The target, a VOC family protein from a Candidatus Lokiarchaeota archaeon: MAQTIPYLIIKGGAKKAIKLYKSIFGAKLISHMPFDKIFGKENGFPKDFDYENSTMHSHIEIDGAPIYLSDDLSYGDENIRRGVGRVDIMLGIDSKERFDEIWNNVNNRRGFKIIMPAEKTFWGSWYCRFMDSKKVGWQVNYEIPQK

The starting antibody Fv, numbered sequentially along each chain: VH: QVQLVQSGAEVKKPGSSVKVSCKASGGNFNKSVIGWVRQAPGQGLEWVGSVFVSQGKTNYARKFQGRVTITADKSSNIAYMELTSLRFEDTAVYYCARSQVVESPIYNMISASHLDVWGQGTTVTVSS VL: QSALTQPPSASGSPGQSVTISCTGTYNDDGYFNSVSWYQQHAGKVPKLMIFESDFQASGVPDRFSGSKSGNTASLTVSGLQAEDEADYYCSSAISRPVSWVFGGGTKLTVL

The site combined a hydrophobic stretch of the target (Met33, Phe35, Phe39, Met56) with the aromatics Tyr7, Phe122, Trp123 and Tyr127. The VH CDR-H3 loop covered both groups, while VH Lys31 and VL Arg96 formed salt bridges to target Glu143 and Glu42, respectively. All structures and effects on binding here were computed rather than measured, each verdict reflecting how a predicted interface scored.

The first step, VH p.Ser104Ala, made predicted binding stronger and entered the working design. The CDR-H3 serine had touched target Met56, whereas alanine also reached Met33 and His57, so this methionine-lined spot probably preferred a methyl to a hydroxyl. Hydrogen bonds shifted too: VH Gln55 gained one to the target Phe122 backbone and VH Glu103 to Trp123, while VH Tyr107 lost its bond to the Asp71 backbone.

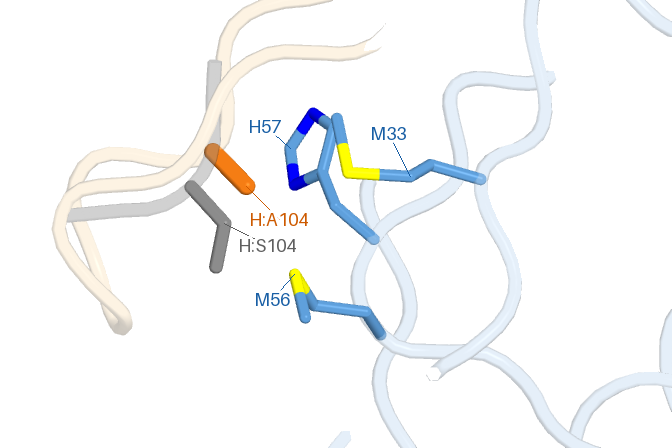
VH p.Ser104Ala beside target Met33, Met56 and His57, with the old side chain gray, the new one orange and target residues blue. Each close-up shows one of several predicted models, with close polar atoms joined by dashes; some don't hold up in repeat predictions, and the text doesn't count them.

Combining VH p.Tyr107Lys with VL p.Tyr26Val and p.Asn33Leu was far inferior by the score. No reliable pose emerged. VH Tyr107 had lain against target Phe35, Phe39, Met56 and Leu73, while the CDR-L1 residues had only grazed Lys37 and touched Asp36. Putting a charge in that greasy pocket was the likeliest cause, although it was not tested alone.

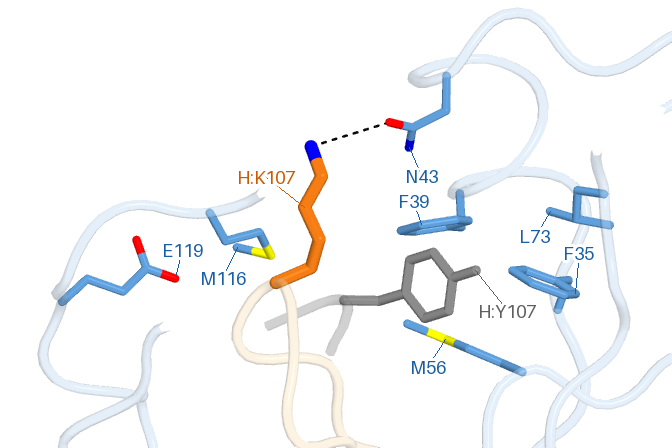
VH p.Tyr107Lys with target Phe35, Phe39, Met56 and Leu73.

With VH p.Tyr107Arg plus VL p.Phe51Tyr and p.Phe55Tyr, predicted binding was much weaker. Again the Fv could not be placed with confidence. Arginine presumably suited the pocket no better than lysine, but the added hydroxyls may also have mattered, since both VL phenylalanines had rested on target Leu29.

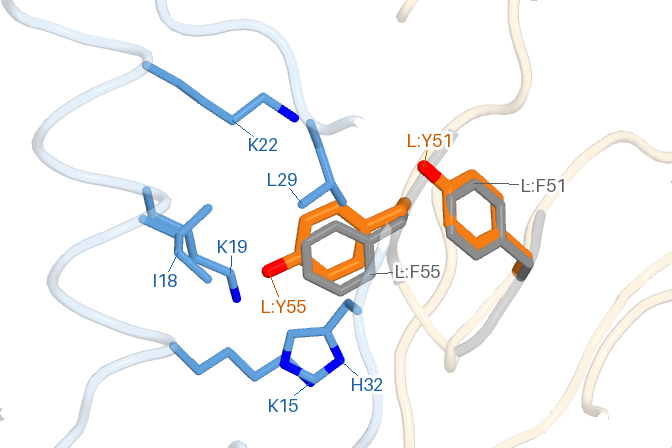
VL p.Phe55Tyr and p.Phe51Tyr, superposed on the earlier pose, near target Lys15, Leu29 and His32.

VL p.Ser95Asp, in CDR-L3, left the score essentially unchanged and was not kept. Serine had only brushed target Asp36, and aspartate found no lasting partner. The neighbouring VL Arg96 lost its salt bridge to target Glu42 at no evident cost.

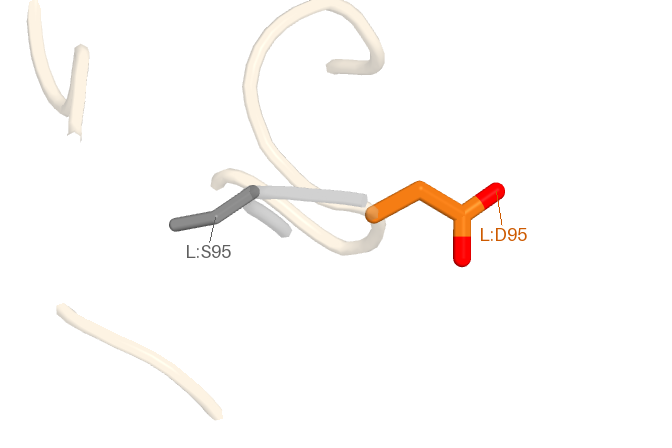
VL p.Ser95Asp, with the old binder superposed on the new pose and no target residue near enough to draw.

Predicted binding weakened with VH p.Met109Leu, VL p.Asp28Val and VL p.Ser95Asn. Leucine retained methionine's contacts with target Phe39 and Met56, and both VL positions stayed marginal or out of contact. Nearby, VH Ala104 lost target Met33, while VH Tyr107 recovered its bond to Asp71. The branched leucine may have nudged the loop, but these mixed changes gave no clear explanation.

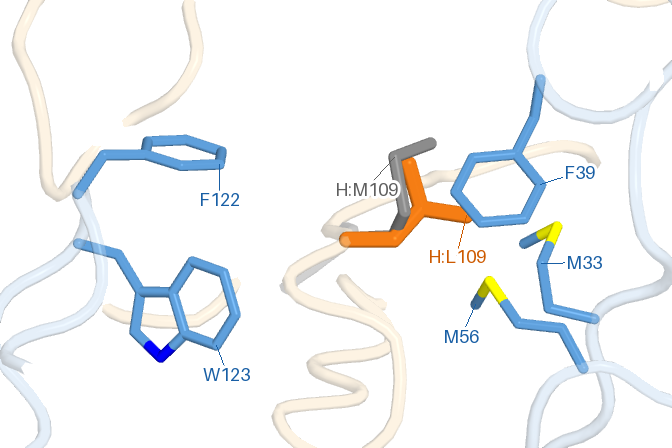
VH p.Met109Leu among target Met33, Phe39, Met56, Phe122 and Trp123.

The CDR-H2 edit VH p.Gln55Leu scored level with the working design and was set aside. Leucine gave up the hydrogen bond to the target Phe122 backbone but lay against both Phe122 and Trp123, apparently an even trade.

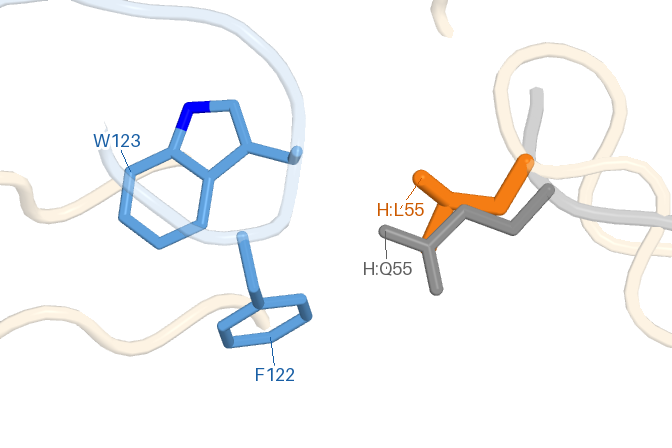
VH p.Gln55Leu next to target Phe122 and Trp123.

VL p.Tyr26Asn made no appreciable difference to predicted binding, so tyrosine stayed. A glancing contact with target Lys37 disappeared, and VL Asn33 gained a hydrogen bond to the target Phe35 backbone. The ring seemed to contribute little.

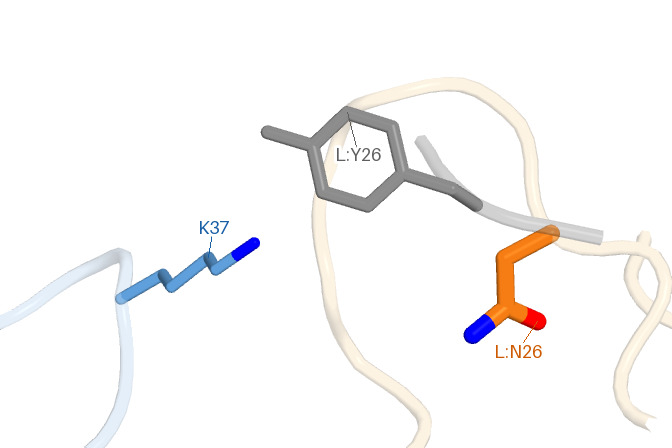
VL p.Tyr26Asn near target Lys37.

The next step, VH p.Phe52Leu and p.Ser111Lys with VL p.Phe51Tyr, proved greatly inferior by the score. VH position 52 had no stable contact before or after. VH Lys111 kept serine's contact with target Met33 and extended to Pro34, while VL Glu52 lost Pro34, VL Phe55 lost His32, and framework VL Tyr51 scarcely reached Leu29. Either the long lysine or the new hydroxyl could have loosened the fit of VL.

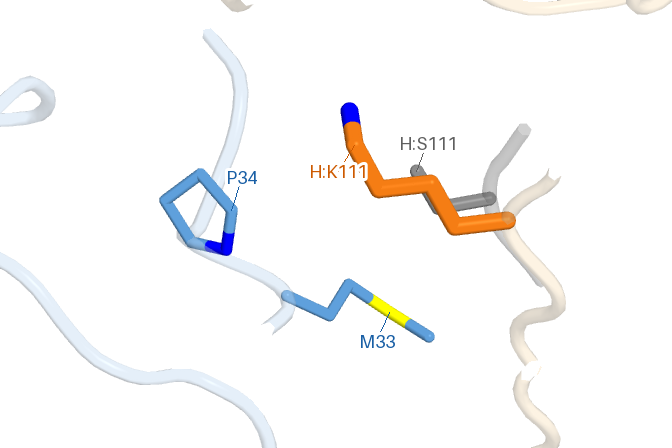
VH p.Ser111Lys against target Met33 and Pro34.

VH p.Asn28Tyr and p.Tyr107Arg, together with VL p.Ser95Asn, gave far weaker predicted binding. There was no trustworthy pose to inspect. VH Asn28 and VL Ser95 had been peripheral, and every variant with a positive charge at VH 107 had now behaved alike despite different companion edits, which pointed to the tyrosine as an anchor.

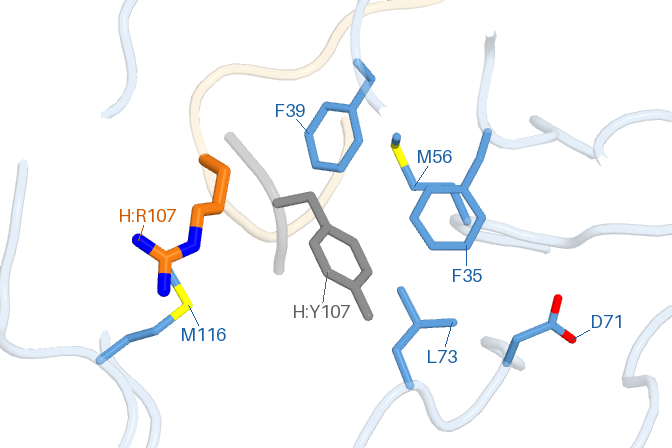
VH p.Tyr107Arg, superposed on the earlier pose, with target Phe35, Phe39, Met56, Asp71 and Leu73.

On its own, VH p.Ile106Arg was neutral by the score and was not adopted. Isoleucine had touched target Tyr7; arginine instead lay along Tyr127 and hydrogen-bonded to Ser70. Those gains may have been offset by its proximity to the positive target Arg129 and the loss of the VH Gln55 hydrogen bond.

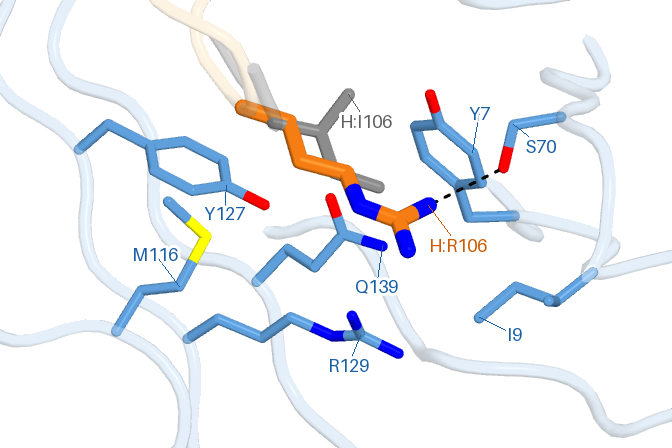
VH p.Ile106Arg among target Tyr7, Ser70, Tyr127 and Arg129.

VH p.Ile106Leu with VL p.Asn33Tyr and p.Phe55Glu was superior by the score and became the working design. Leucine kept target Tyr7 and added packing against Arg129 without bringing a like charge. VL Tyr33 exchanged target Asp36 for Pro34 and Glu52. In CDR-L2, Glu55 gave up target Lys15 and His32 but held Leu29 and formed a salt bridge to Lys22, a sensible pairing on a lysine-bearing surface. The VH Glu103 backbone also gained a hydrogen bond to target His57. No single edit could be credited.

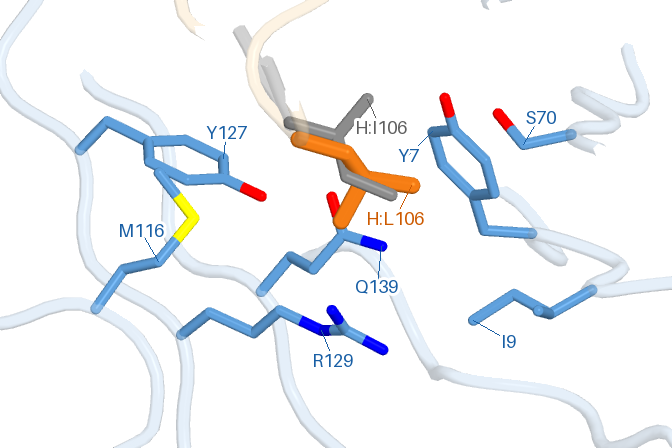
VH p.Ile106Leu with target Tyr7, Ile9, Tyr127 and Arg129.

After VH p.Val102Ile, VH p.Asn108Lys and VL p.Tyr33Lys, predicted binding was stronger, and all were carried forward. The larger VH Ile102 touched target Ser31 as well as Met33. VH Lys108 left asparagine's partner, target Phe122, to lie against Met116 and pair with Glu119, using both its aliphatic stem and its charge. VH Tyr107 regained its bond to the target Asp71 backbone. VL Lys33 lost the tyrosine's contacts, so the gain plausibly came from CDR-H3, though the edits were not separated.

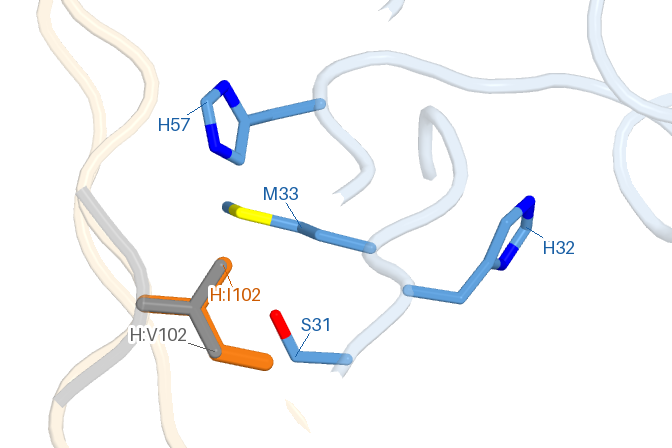
VH p.Val102Ile beside target Ser31, His32, Met33 and His57.

A step combining VH p.Ala104Ile and p.Leu106Ile with VL p.Tyr31Asn came out inferior by the score. VH Ile104 added target Met33 to alanine's contacts, but VH Ile102 lost that methionine and the VH Glu103 backbone lost its bond to His57, as though extra bulk had displaced the loop. VH Ile106 kept leucine's partners, and VL Asn31 shed only faint contacts with target Tyr51 and Glu52.

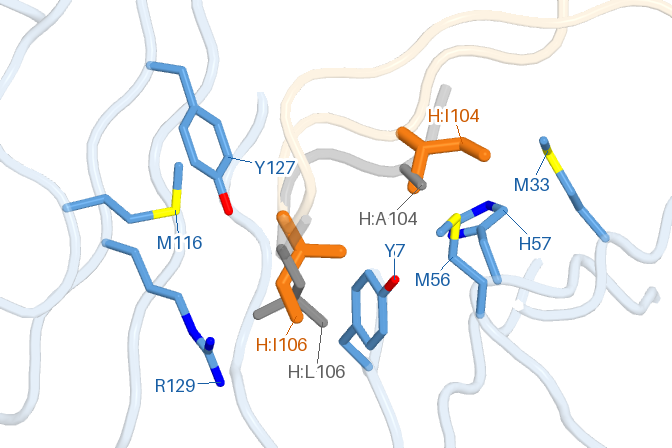
VH p.Leu106Ile and p.Ala104Ile with target Tyr7, Met33, Met56, His57 and Arg129.

Predicted binding became much weaker with VH p.Lys31Thr, p.Leu106Tyr and p.Ile110Pro. The pose was too uncertain to read, but each edit was suspect. Threonine could not keep the salt bridge to target Glu143, tyrosine might have crowded Tyr7 and Arg129, and proline would have constrained the backbone where isoleucine had met Phe122 and Trp123.

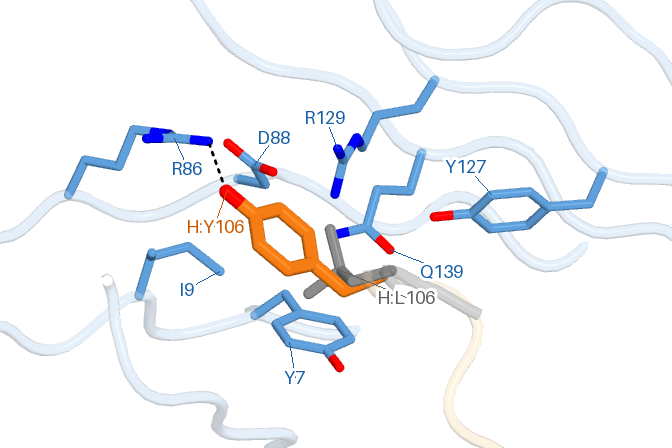
VH p.Leu106Tyr among target Tyr7, Ile9, Tyr127, Arg129 and Gln139.

VH p.Glu103Ala, p.Leu106Ile and p.Lys108Gly together weakened predicted binding. Alanine removed a like charge near target Glu143, but also the hydrogen bond to Trp123. Glycine forfeited target Met116 and Glu119, and framework VH Lys74 lost its bond to target Gln146. Isoleucine again kept leucine's contacts, so the lost interactions seemed the likelier cause.

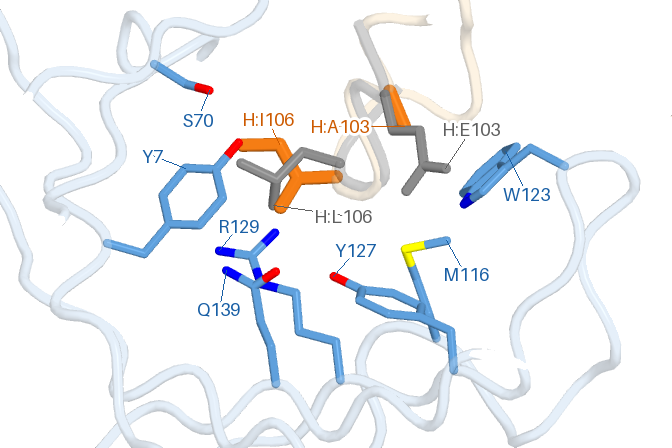
VH p.Leu106Ile and p.Glu103Ala with target Tyr7, Trp123, Tyr127 and Arg129.

The best design overall carried VH p.Val102Ile, p.Ser104Ala, p.Ile106Leu and p.Asn108Lys, with VL p.Asn33Lys and p.Phe55Glu. Its predicted binding was far stronger than that of the starting Fv, and its interface was modelled with moderate confidence.

Its sequence: VH: QVQLVQSGAEVKKPGSSVKVSCKASGGNFNKSVIGWVRQAPGQGLEWVGSVFVSQGKTNYARKFQGRVTITADKSSNIAYMELTSLRFEDTAVYYCARSQVIEAPLYKMISASHLDVWGQGTTVTVSS VL: QSALTQPPSASGSPGQSVTISCTGTYNDDGYFKSVSWYQQHAGKVPKLMIFESDEQASGVPDRFSGSKSGNTASLTVSGLQAEDEADYYCSSAISRPVSWVFGGGTKLTVL

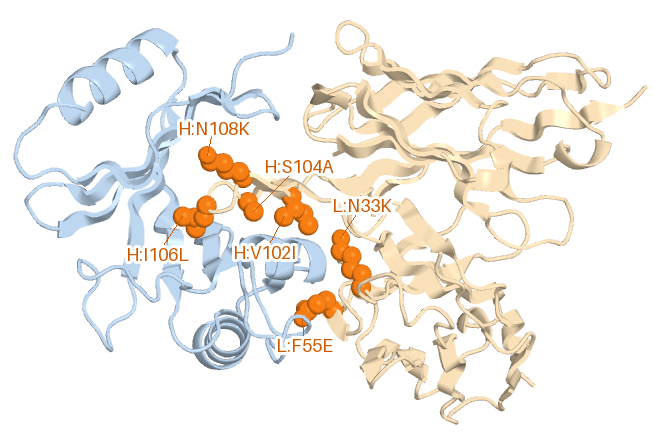
The final complex, with the target pale blue, the binder pale orange and side chains that differ from the start as orange spheres.

The predictions favored a binder built around a largely hydrophobic CDR-H3. In VH, that meant Tyr107 and Met109 against target Phe39 and Met56, Ile110 against Phe122 and Trp123, and a small nonpolar residue at 104, the only gain traced to a single edit. VH Ile102 and Leu106 were favored in combination with other edits, and position 106 also tolerated arginine. Around this core, the best model placed complementary charges: VH Lys108 and Lys31 opposite target Glu119 and Glu143, VL Glu55 opposite Lys22, and VL Arg96 opposite Asp36 and Glu42. Single edits at VH 55, VL 26 and VL 95 made little difference.

The predictions argued most consistently against a positive charge at VH 107. More tentatively, because those edits came in groups, they disfavored bulk at VH 104 or 111, proline at VH 110, tyrosine at VL 51, and stripping the polar side chains from VH 103 and 108.